# Designing a nanobody against a Spo0A homolog

The target was the stage 0 sporulation protein A homolog from Desulfosporosinus.

Target sequence: MGLSTILVVDDNYGIRRLMYEFLTQEGYLVKLASDGQMALQMIKEEKPRLILLDLRMPGLGGMQTLTKLRELDLCGDTAVVMMSAYFDAKDLKKSVQEGLIKYFIIKPFDLLEIRVLIHDLMRGDIDQRENIIS

Starting nanobody, numbered sequentially: QWQLVESGGGLVQAGGSLRLSCTASGFTFSRYYMGWYRQTAGNEREWVAFITLFGRAFYADSVKGRFTISRDNAKNTVYLQMNSLKPEDTAVYYCAARRLGSLQGIHWGQGTPVTVSS

Co-folded model of the target and the binder:
Amino acid sequence: MGLSTILVVDDNYGIRRLMYEFLTQEGYLVKLASDGQMALQMIKEEKPRLILLDLRMPGLGGMQTLTKLRELDLCGDTAVVMMSAYFDAKDLKKSVQEGLIKYFIIKPFDLLEIRVLIHDLMRGDIDQRENIIS
Amino acid sequence: QWQLVESGGGLVQAGGSLRLSCTASGFTFSRYYMGWYRQTAGNEREWVAFITLFGRAFYADSVKGRFTISRDNAKNTVYLQMNSLKPEDTAVYYCAARRLGSLQGIHWGQGTPVTVSS
């Protein structure tokens, strides 16, 4: 595992800028993709430790990008966190039941929650056993 | 072991109000998103409201402007203030807890019935 590289995939320039500045200040190497196709290309070239992937993007959307990552066997140990502008339990429930999505964050972002989530993910303190961190 | 215990349900006339409470124990409450769902007989549970660790609230379109979710981390408690109740709000209301960032392993309460008469 090289540097802790985070790939942010979002078609919104303001979101990419915000996340770049925040995550760089947190000590991560940050790469940006403006759409799913660009993200797939970048992941083929170098697998990040973590992907922040927007659910709703023009063209190849977040779910289609995730599906292609699995089809092409590109996920490996990379954690994928879906970013959603709203919570829609039906859409997310199906993807969780299919094992596609394990992690999410809600837009607009609360940077304190993002900090907590990423720290928990990098330390392996999430999804294993919900009570093990106490 | 974890617990979620709802209270505050009951019978109320249309246009009335109720305040639901859900008290949690056995897990780090401040790391959990809290929410309310509701269920009518023969149907799947329907999402109602959701509150993040730091207090941002989200609502289903059917309850926006009428319901308010809040949390008190010091008391390990989440609330649902339900105003301007309608007969279609009649359901069993469930407290739910989901860890920050995880879509797996929703913790469910036992449910508290709410009946809104016309």
């Amino acid at each position: 595992m090289g540097l802790s590289t985070i790939l942010v995939v979002d078609d919104n320039y303001g979101i990419r800028r915000l996340m770049y500045e925040f995550l760089t200040q947190e000590g991560y190497l940050v790469k940006l993709a403006s759409d799913g196709q660009m993200a797939l290309q970048m992941i083929k070239e170098e697998k990040p430790r973590l992907i922040l992937l927007d659910l709703r993007m023009p063209g190849l959307g977040g779910m289609q990008t995730l599906t292609k990552l699995r089809e092409l066997d590109l996920c490996g140990d990379t954690a994928v966190v879906m970013m959603s502008a709203y919570f829609d339990a039906k859409d997310l429930k199906k993807s969780v039941q299919e094992g596609l999505i394990k992690y999410f964050i809600i837009k607009p972002f609360d940077l304190l929650e993002i900090r907590v989530l990423i720290h928990d993910l990098m330390r392996g303190d999430i999804d294993q056993r919900e009570n093990i961190i106490s | 072991q974890w617990q979620l215990v709802e209270s505050g349900g009951g019978l109320v006339q249309a246009g009335g109000s109720l305040r639901l409470s859900c008290t949690a124990s056995g897990f780090t409450f401040s790391r959990y998103y809290m929410g309310w769902y509701r269920q009518t007989a023969g149907n799947e549970r329907e999402w109602v409201a959701f509150i993040t660790l730091f207090g941002r609230a989200f609502y289903a379109d059917s309850v926006k402007g009428r319901f308010t979710i809040s949390r008190d981390n010091a008391k390990n408690t989440v609330y649902l203030q339900m105003n301007s109740l309608k007969p279609e709000d009649t359901a069993v209301y469930y407290c739910a807890a989901r860890r920050l960032g995880s879509l797996q392993g929703i913790h469910w309460g036992q449910g508290t019935p709410v009946t809104v008469s016309s």

All structures and binding effects here were computed, and only experiments could confirm them.

## CDR2 and the rim of CDR3

The first step was R56K/S102E. Binder R56 had a salt bridge to target E113, a hydrogen bond to the target P108 backbone and contact with target D110, while S102 hydrogen-bonded to target D127. The pair was likely a setback. No reliable complex emerged. Glutamate may have repelled target D127, or lysine may have lacked arginine's hydrogen-bonding reach.

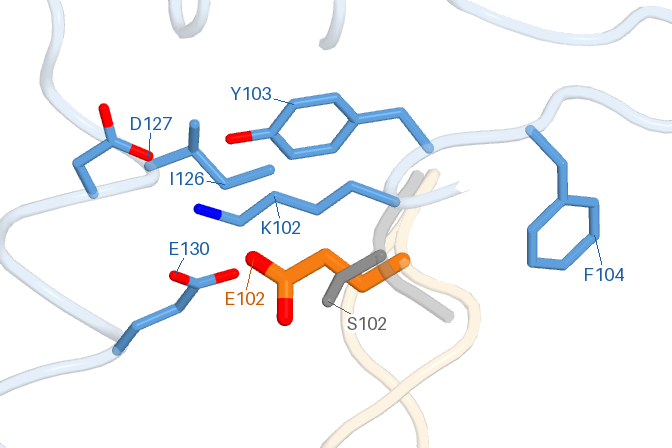
S102E near target Y103 and D127, with the old side chain gray, the new one orange and target residues blue. Dashes in these pictures mark polar contacts in a single prediction; the text counts only contacts that most of the models share.

Next, Q104V replaced a CDR3 glutamine that grazed target V96, K102, D127 and E130. If I had to sum up the prediction in a word, it'd be neutral. Valine only brushed target K102, and packing shifted elsewhere, suggesting a tolerant rim position. The parent sequence, meaning the best design so far, stayed unchanged.

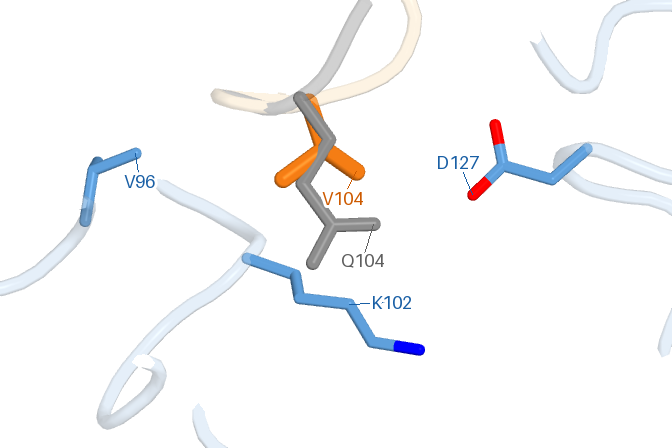
Q104V beside target V96, K102 and D127.

## CDR1 and CDR3 along the target helix

Y33F/R98H changed a CDR1 tyrosine that hydrogen-bonded to target E113 and a CDR3 arginine that skimmed target F87. The complex was likely far looser than with the parent sequence, and could not be modelled with confidence. Phenylalanine lacks the bonding hydroxyl, but either substitution could have been responsible.

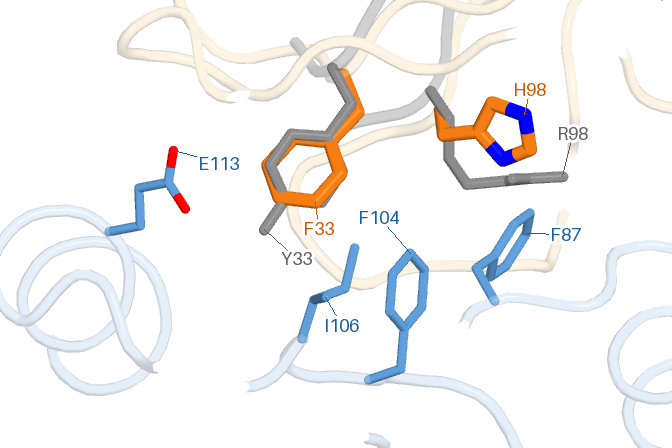
Y33F/R98H with target F87, F104, I106 and E113.

Y33P/R99N replaced the same tyrosine along with R99, which formed a salt bridge with target D120 and lay against target I126 and E130. This was likely a major setback. With no dependable structure, I could only suspect the loss of that salt bridge or backbone strain from proline.

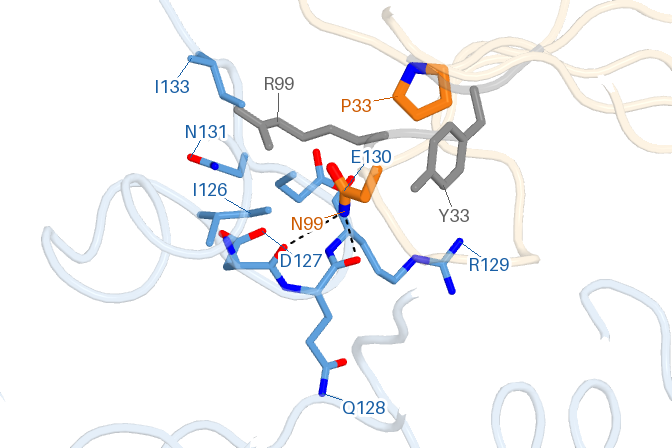
Y33P/R99N with target I126, D127 and E130.

L100A trimmed a CDR3 leucine resting on target helix residues E113, V116 and L117. In a word, the prediction was better, and this became the parent sequence. Alanine just grazed target L117 and I126, while binder F50 gained contact with target F87, and binder L103 with target K102. Leucine's particular shape may have kept the surrounding loops from settling.

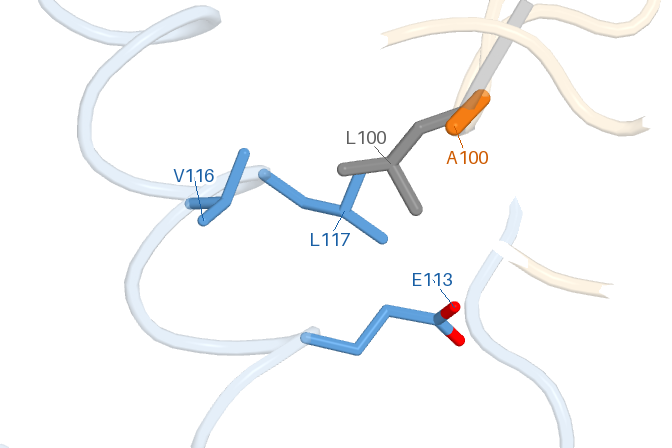
L100A facing target E113, V116 and L117.

A100H/Q104V replaced that lightly engaged alanine and the glutamine now skirting target V96, I101 and K102. The complex was likely looser than with the parent sequence. Histidine lay against target V116 and L117 and hydrogen-bonded to the latter's backbone, while valine stayed peripheral. These added contacts did not explain the decline.

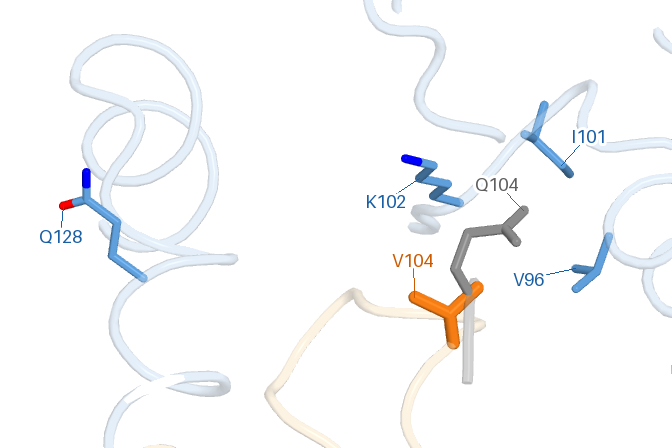
Q104V near target V96, I101 and K102.

## Around the target's loop, strand and acidic patches

R56M/I106S changed the CDR2 arginine bonded to the target P108 backbone, plus binder I106, which had no lasting target contact. It was likely a large step backward. Methionine only brushed target P108, F109 and D110, and serine stayed uninvolved. Binder F50 also lost target F87, and the L53 backbone lost its hydrogen bond to target E113. Methionine's inability to replace arginine's polar interactions plausibly contributed.

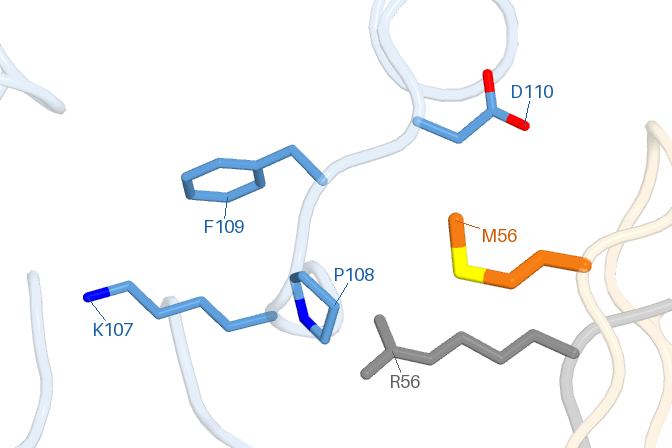
R56M beside target P108, F109 and D110.

R31N altered a CDR1 arginine that leaned on target V116 and formed a salt bridge with target D120. My summary of the prediction: much worse. No trustworthy binding mode remained. This lone substitution suggested that short, neutral asparagine could not supply the reach and charge needed there.

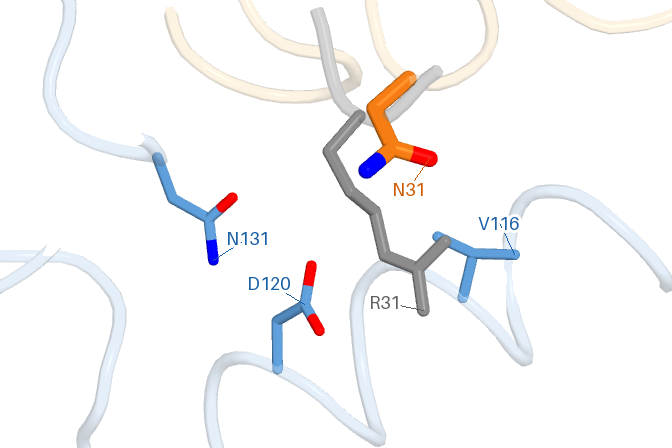
R31N near target V116 and D120.

G101W/H107R changed a CDR3 glycine whose backbone paired with that of target strand residue F104, and a histidine without a steady partner. The modelled complex was looser than with the parent sequence. Yet tryptophan kept the backbone bond and reached target V116 and L117, and arginine formed a salt bridge with target E130. Perhaps fitting a side chain at 101 strained the loop.

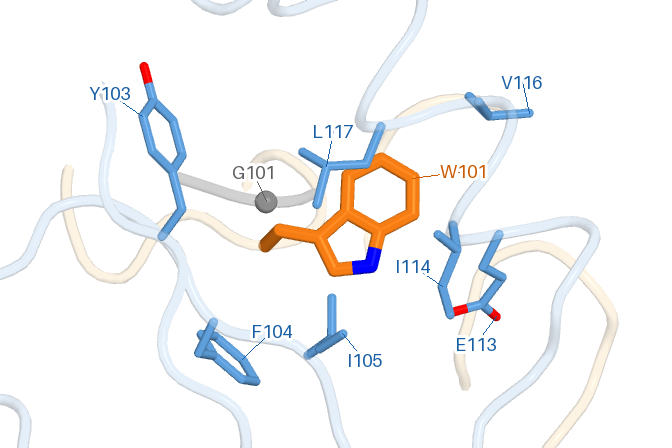
G101W among target F104, V116 and L117.

R56V/H107N again removed the arginine holding target P108 and the unengaged histidine. It was likely a severe setback, leaving no convincing complex. Lysine, methionine and valine at 56 had now all appeared in poorer designs, which pointed toward arginine, though none was tested alone.

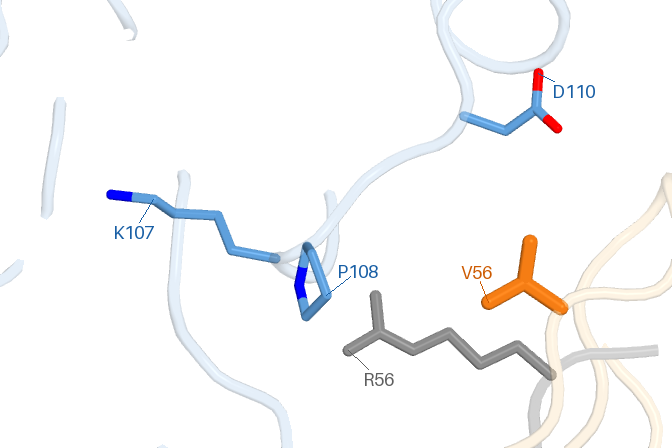
R56V near target K107, P108 and D110.

## The CDR1 and CDR3 face

Y33D/Q104V replaced the tyrosine that touched target F104 and hydrogen-bonded to target E113, and the glutamine grazing target V96, I101 and K102. The computed verdict, in a word, was better, and both joined L100A in the parent sequence. Aspartate barely reached target F104, while valine settled against target K102. Framework W47 gained packing with target F87 and D88, and binder T52 with target E113, although binder R31 and L53 each lost an interaction. A smaller residue at 33 may have let the nanobody reseat, though proline had not helped alongside R99N. Q104V alone had been neutral, but on a different parent sequence, so the credit stayed shared.

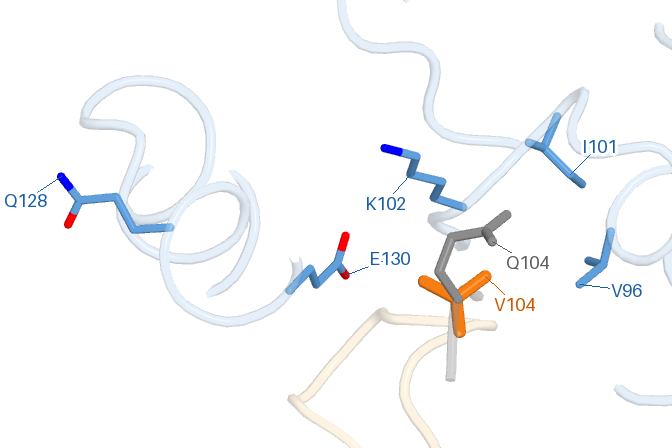
Q104V with target V96, I101 and K102.

A100H/S102R changed an alanine brushing target L117 and I126 and a serine now skimming target K102, Y103 and F104. The complex was likely tighter than with the parent sequence, and both substitutions were kept. Histidine lay on target E113 and V116 and bonded to the former's backbone. Arginine rested on target Y103 and formed a salt bridge with target D127. Since H100 had earlier appeared in a poorer design, the gain may have come from the new charge pair or from histidine's altered surroundings.

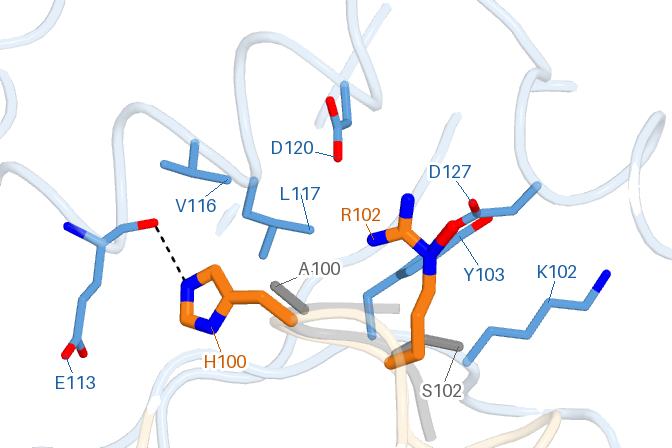
A100H/S102R with target Y103, E113, V116 and D127.

## CDR3 at the strand edge

R102P/L103Y removed that arginine and a leucine nestled among target L92, V96, I101, Y103 and F104, its backbone paired with target K102. This was likely a heavy loss, with no credible placement of the nanobody. Proline could not keep the salt bridge and may have distorted the pairing, while tyrosine may have overfilled the hydrophobic pocket.

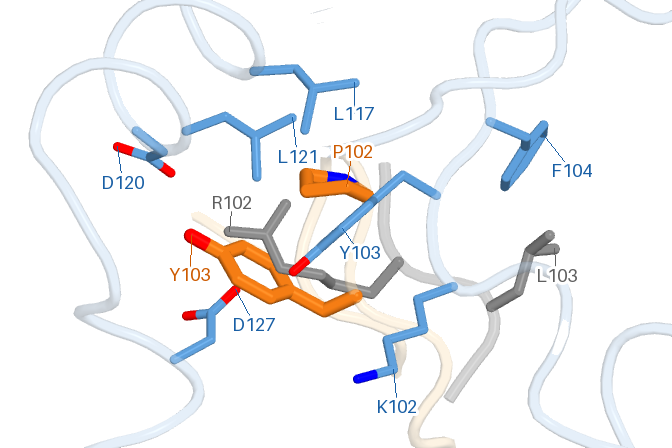
R102P/L103Y laid onto the parent sequence's pose, near target K102, Y103, F104 and D127.

F58I/G101N changed a CDR2 phenylalanine lying on target I106 and the glycine paired with target F104. Put briefly, the prediction was far worse. Both contacts survived, and asparagine added a hydrogen bond to the target F104 backbone and contact with target L117, while binder L53 lost its packing against target E113. The contacts hardly explained so large a drop. As with tryptophan, the loop may have needed glycine's flexibility.

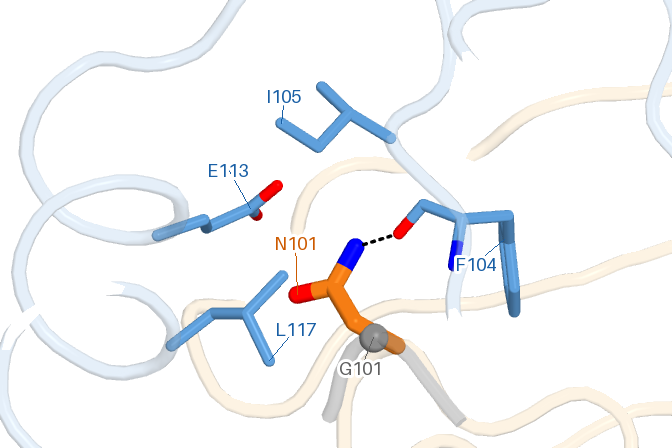
G101N beside target F104 and L117.

R98I/V104L replaced an arginine that now had no stable target contact and a valine lightly touching target V96, I101 and K102. The complex was expected to be looser than with the parent sequence. Leucine pressed against target V96 and isoleucine found no partner, so the contacts offered no clear reason.

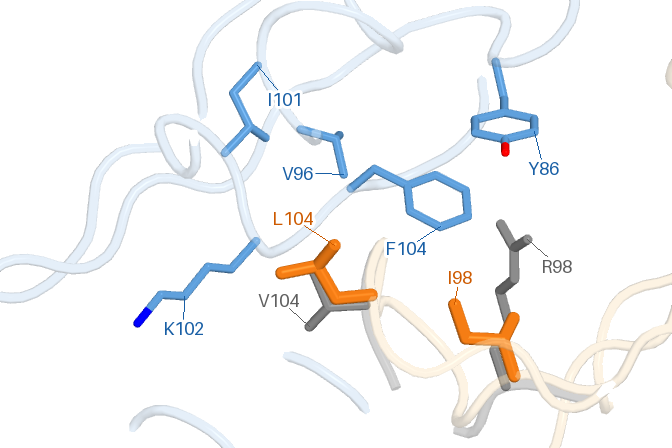
R98I/V104L with target V96, I101 and K102.

## CDR2 at the start of the helix

F54N/Y59W changed a phenylalanine covering target L112, E113 and V116, and a tyrosine without steady target contact. The pair was likely a setback. Asparagine hydrogen-bonded to target D110 and still touched target E113, tryptophan stayed unengaged, and binder R102 lost its salt bridge. The new polar bond probably could not repay the lost hydrophobic cover.

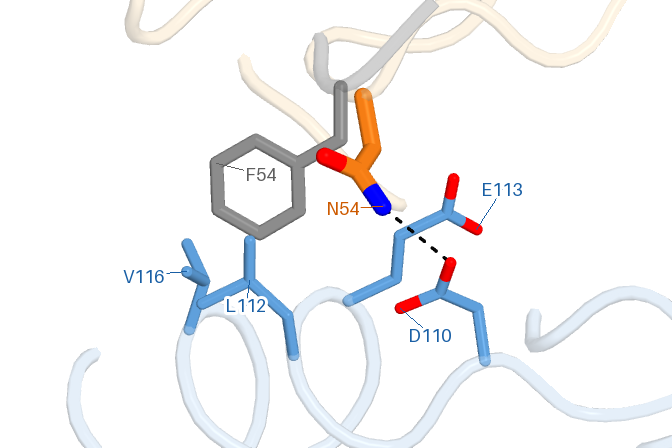
F54N near target D110, L112, E113 and V116.

F54S/R102A replaced the same phenylalanine and the arginine engaging target Y103 and D127. My one word for this prediction would be worse. Serine hydrogen-bonded to target E113 but no longer covered target L112 or V116, and alanine only skimmed the target strand. Lost packing and lost charge pairing could both have mattered.

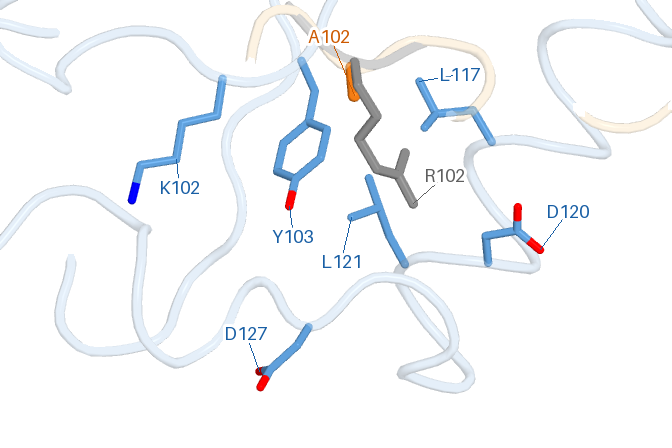
R102A near target Y103 and D127.

## The whole interface

The best design carried Y33D/L100H/S102R/Q104V. It had a confidently modelled interface and was predicted to bind far better than the start.

Final sequence: QWQLVESGGGLVQAGGSLRLSCTASGFTFSRYDMGWYRQTAGNEREWVAFITLFGRAFYADSVKGRFTISRDNAKNTVYLQMNSLKPEDTAVYYCAARRHGRLVGIHWGQGTPVTVSS

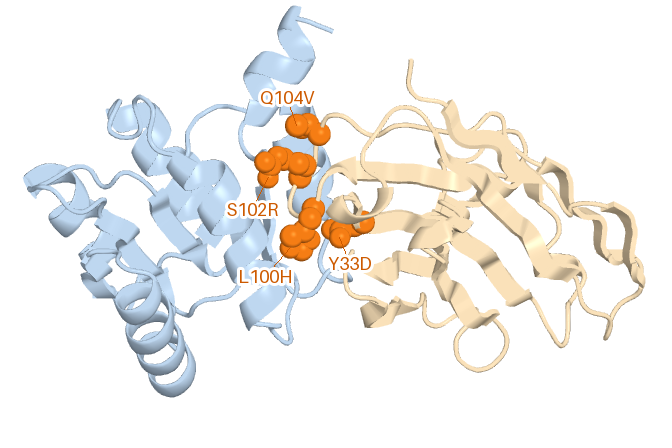
The final complex, with the target pale blue, the binder pale orange and the changed side chains as orange spheres.

The predictions favored binder arginines facing the target's acidic surface: R31 at target D120, R56 at target D110 and E113, R99 among target D120, D127 and E130, and R102 at target D127. Of these, only R31 was tested alone. They also favored hydrophobic anchors, with F54 on the target helix, F58 on target I106 and L103 in the pocket around target V96, while G101 and L103 paired with the target backbone. Positions 33, 100 and 104 were adjustable, with aspartate, histidine and valine doing well in this combination.

The changes to avoid, on these predictions, were removing those arginines, putting small polar residues at 54, adding a side chain at 101, and introducing proline at 33 or 102, though most of that evidence came from paired substitutions. Extra contacts alone did not reliably mean tighter predicted binding.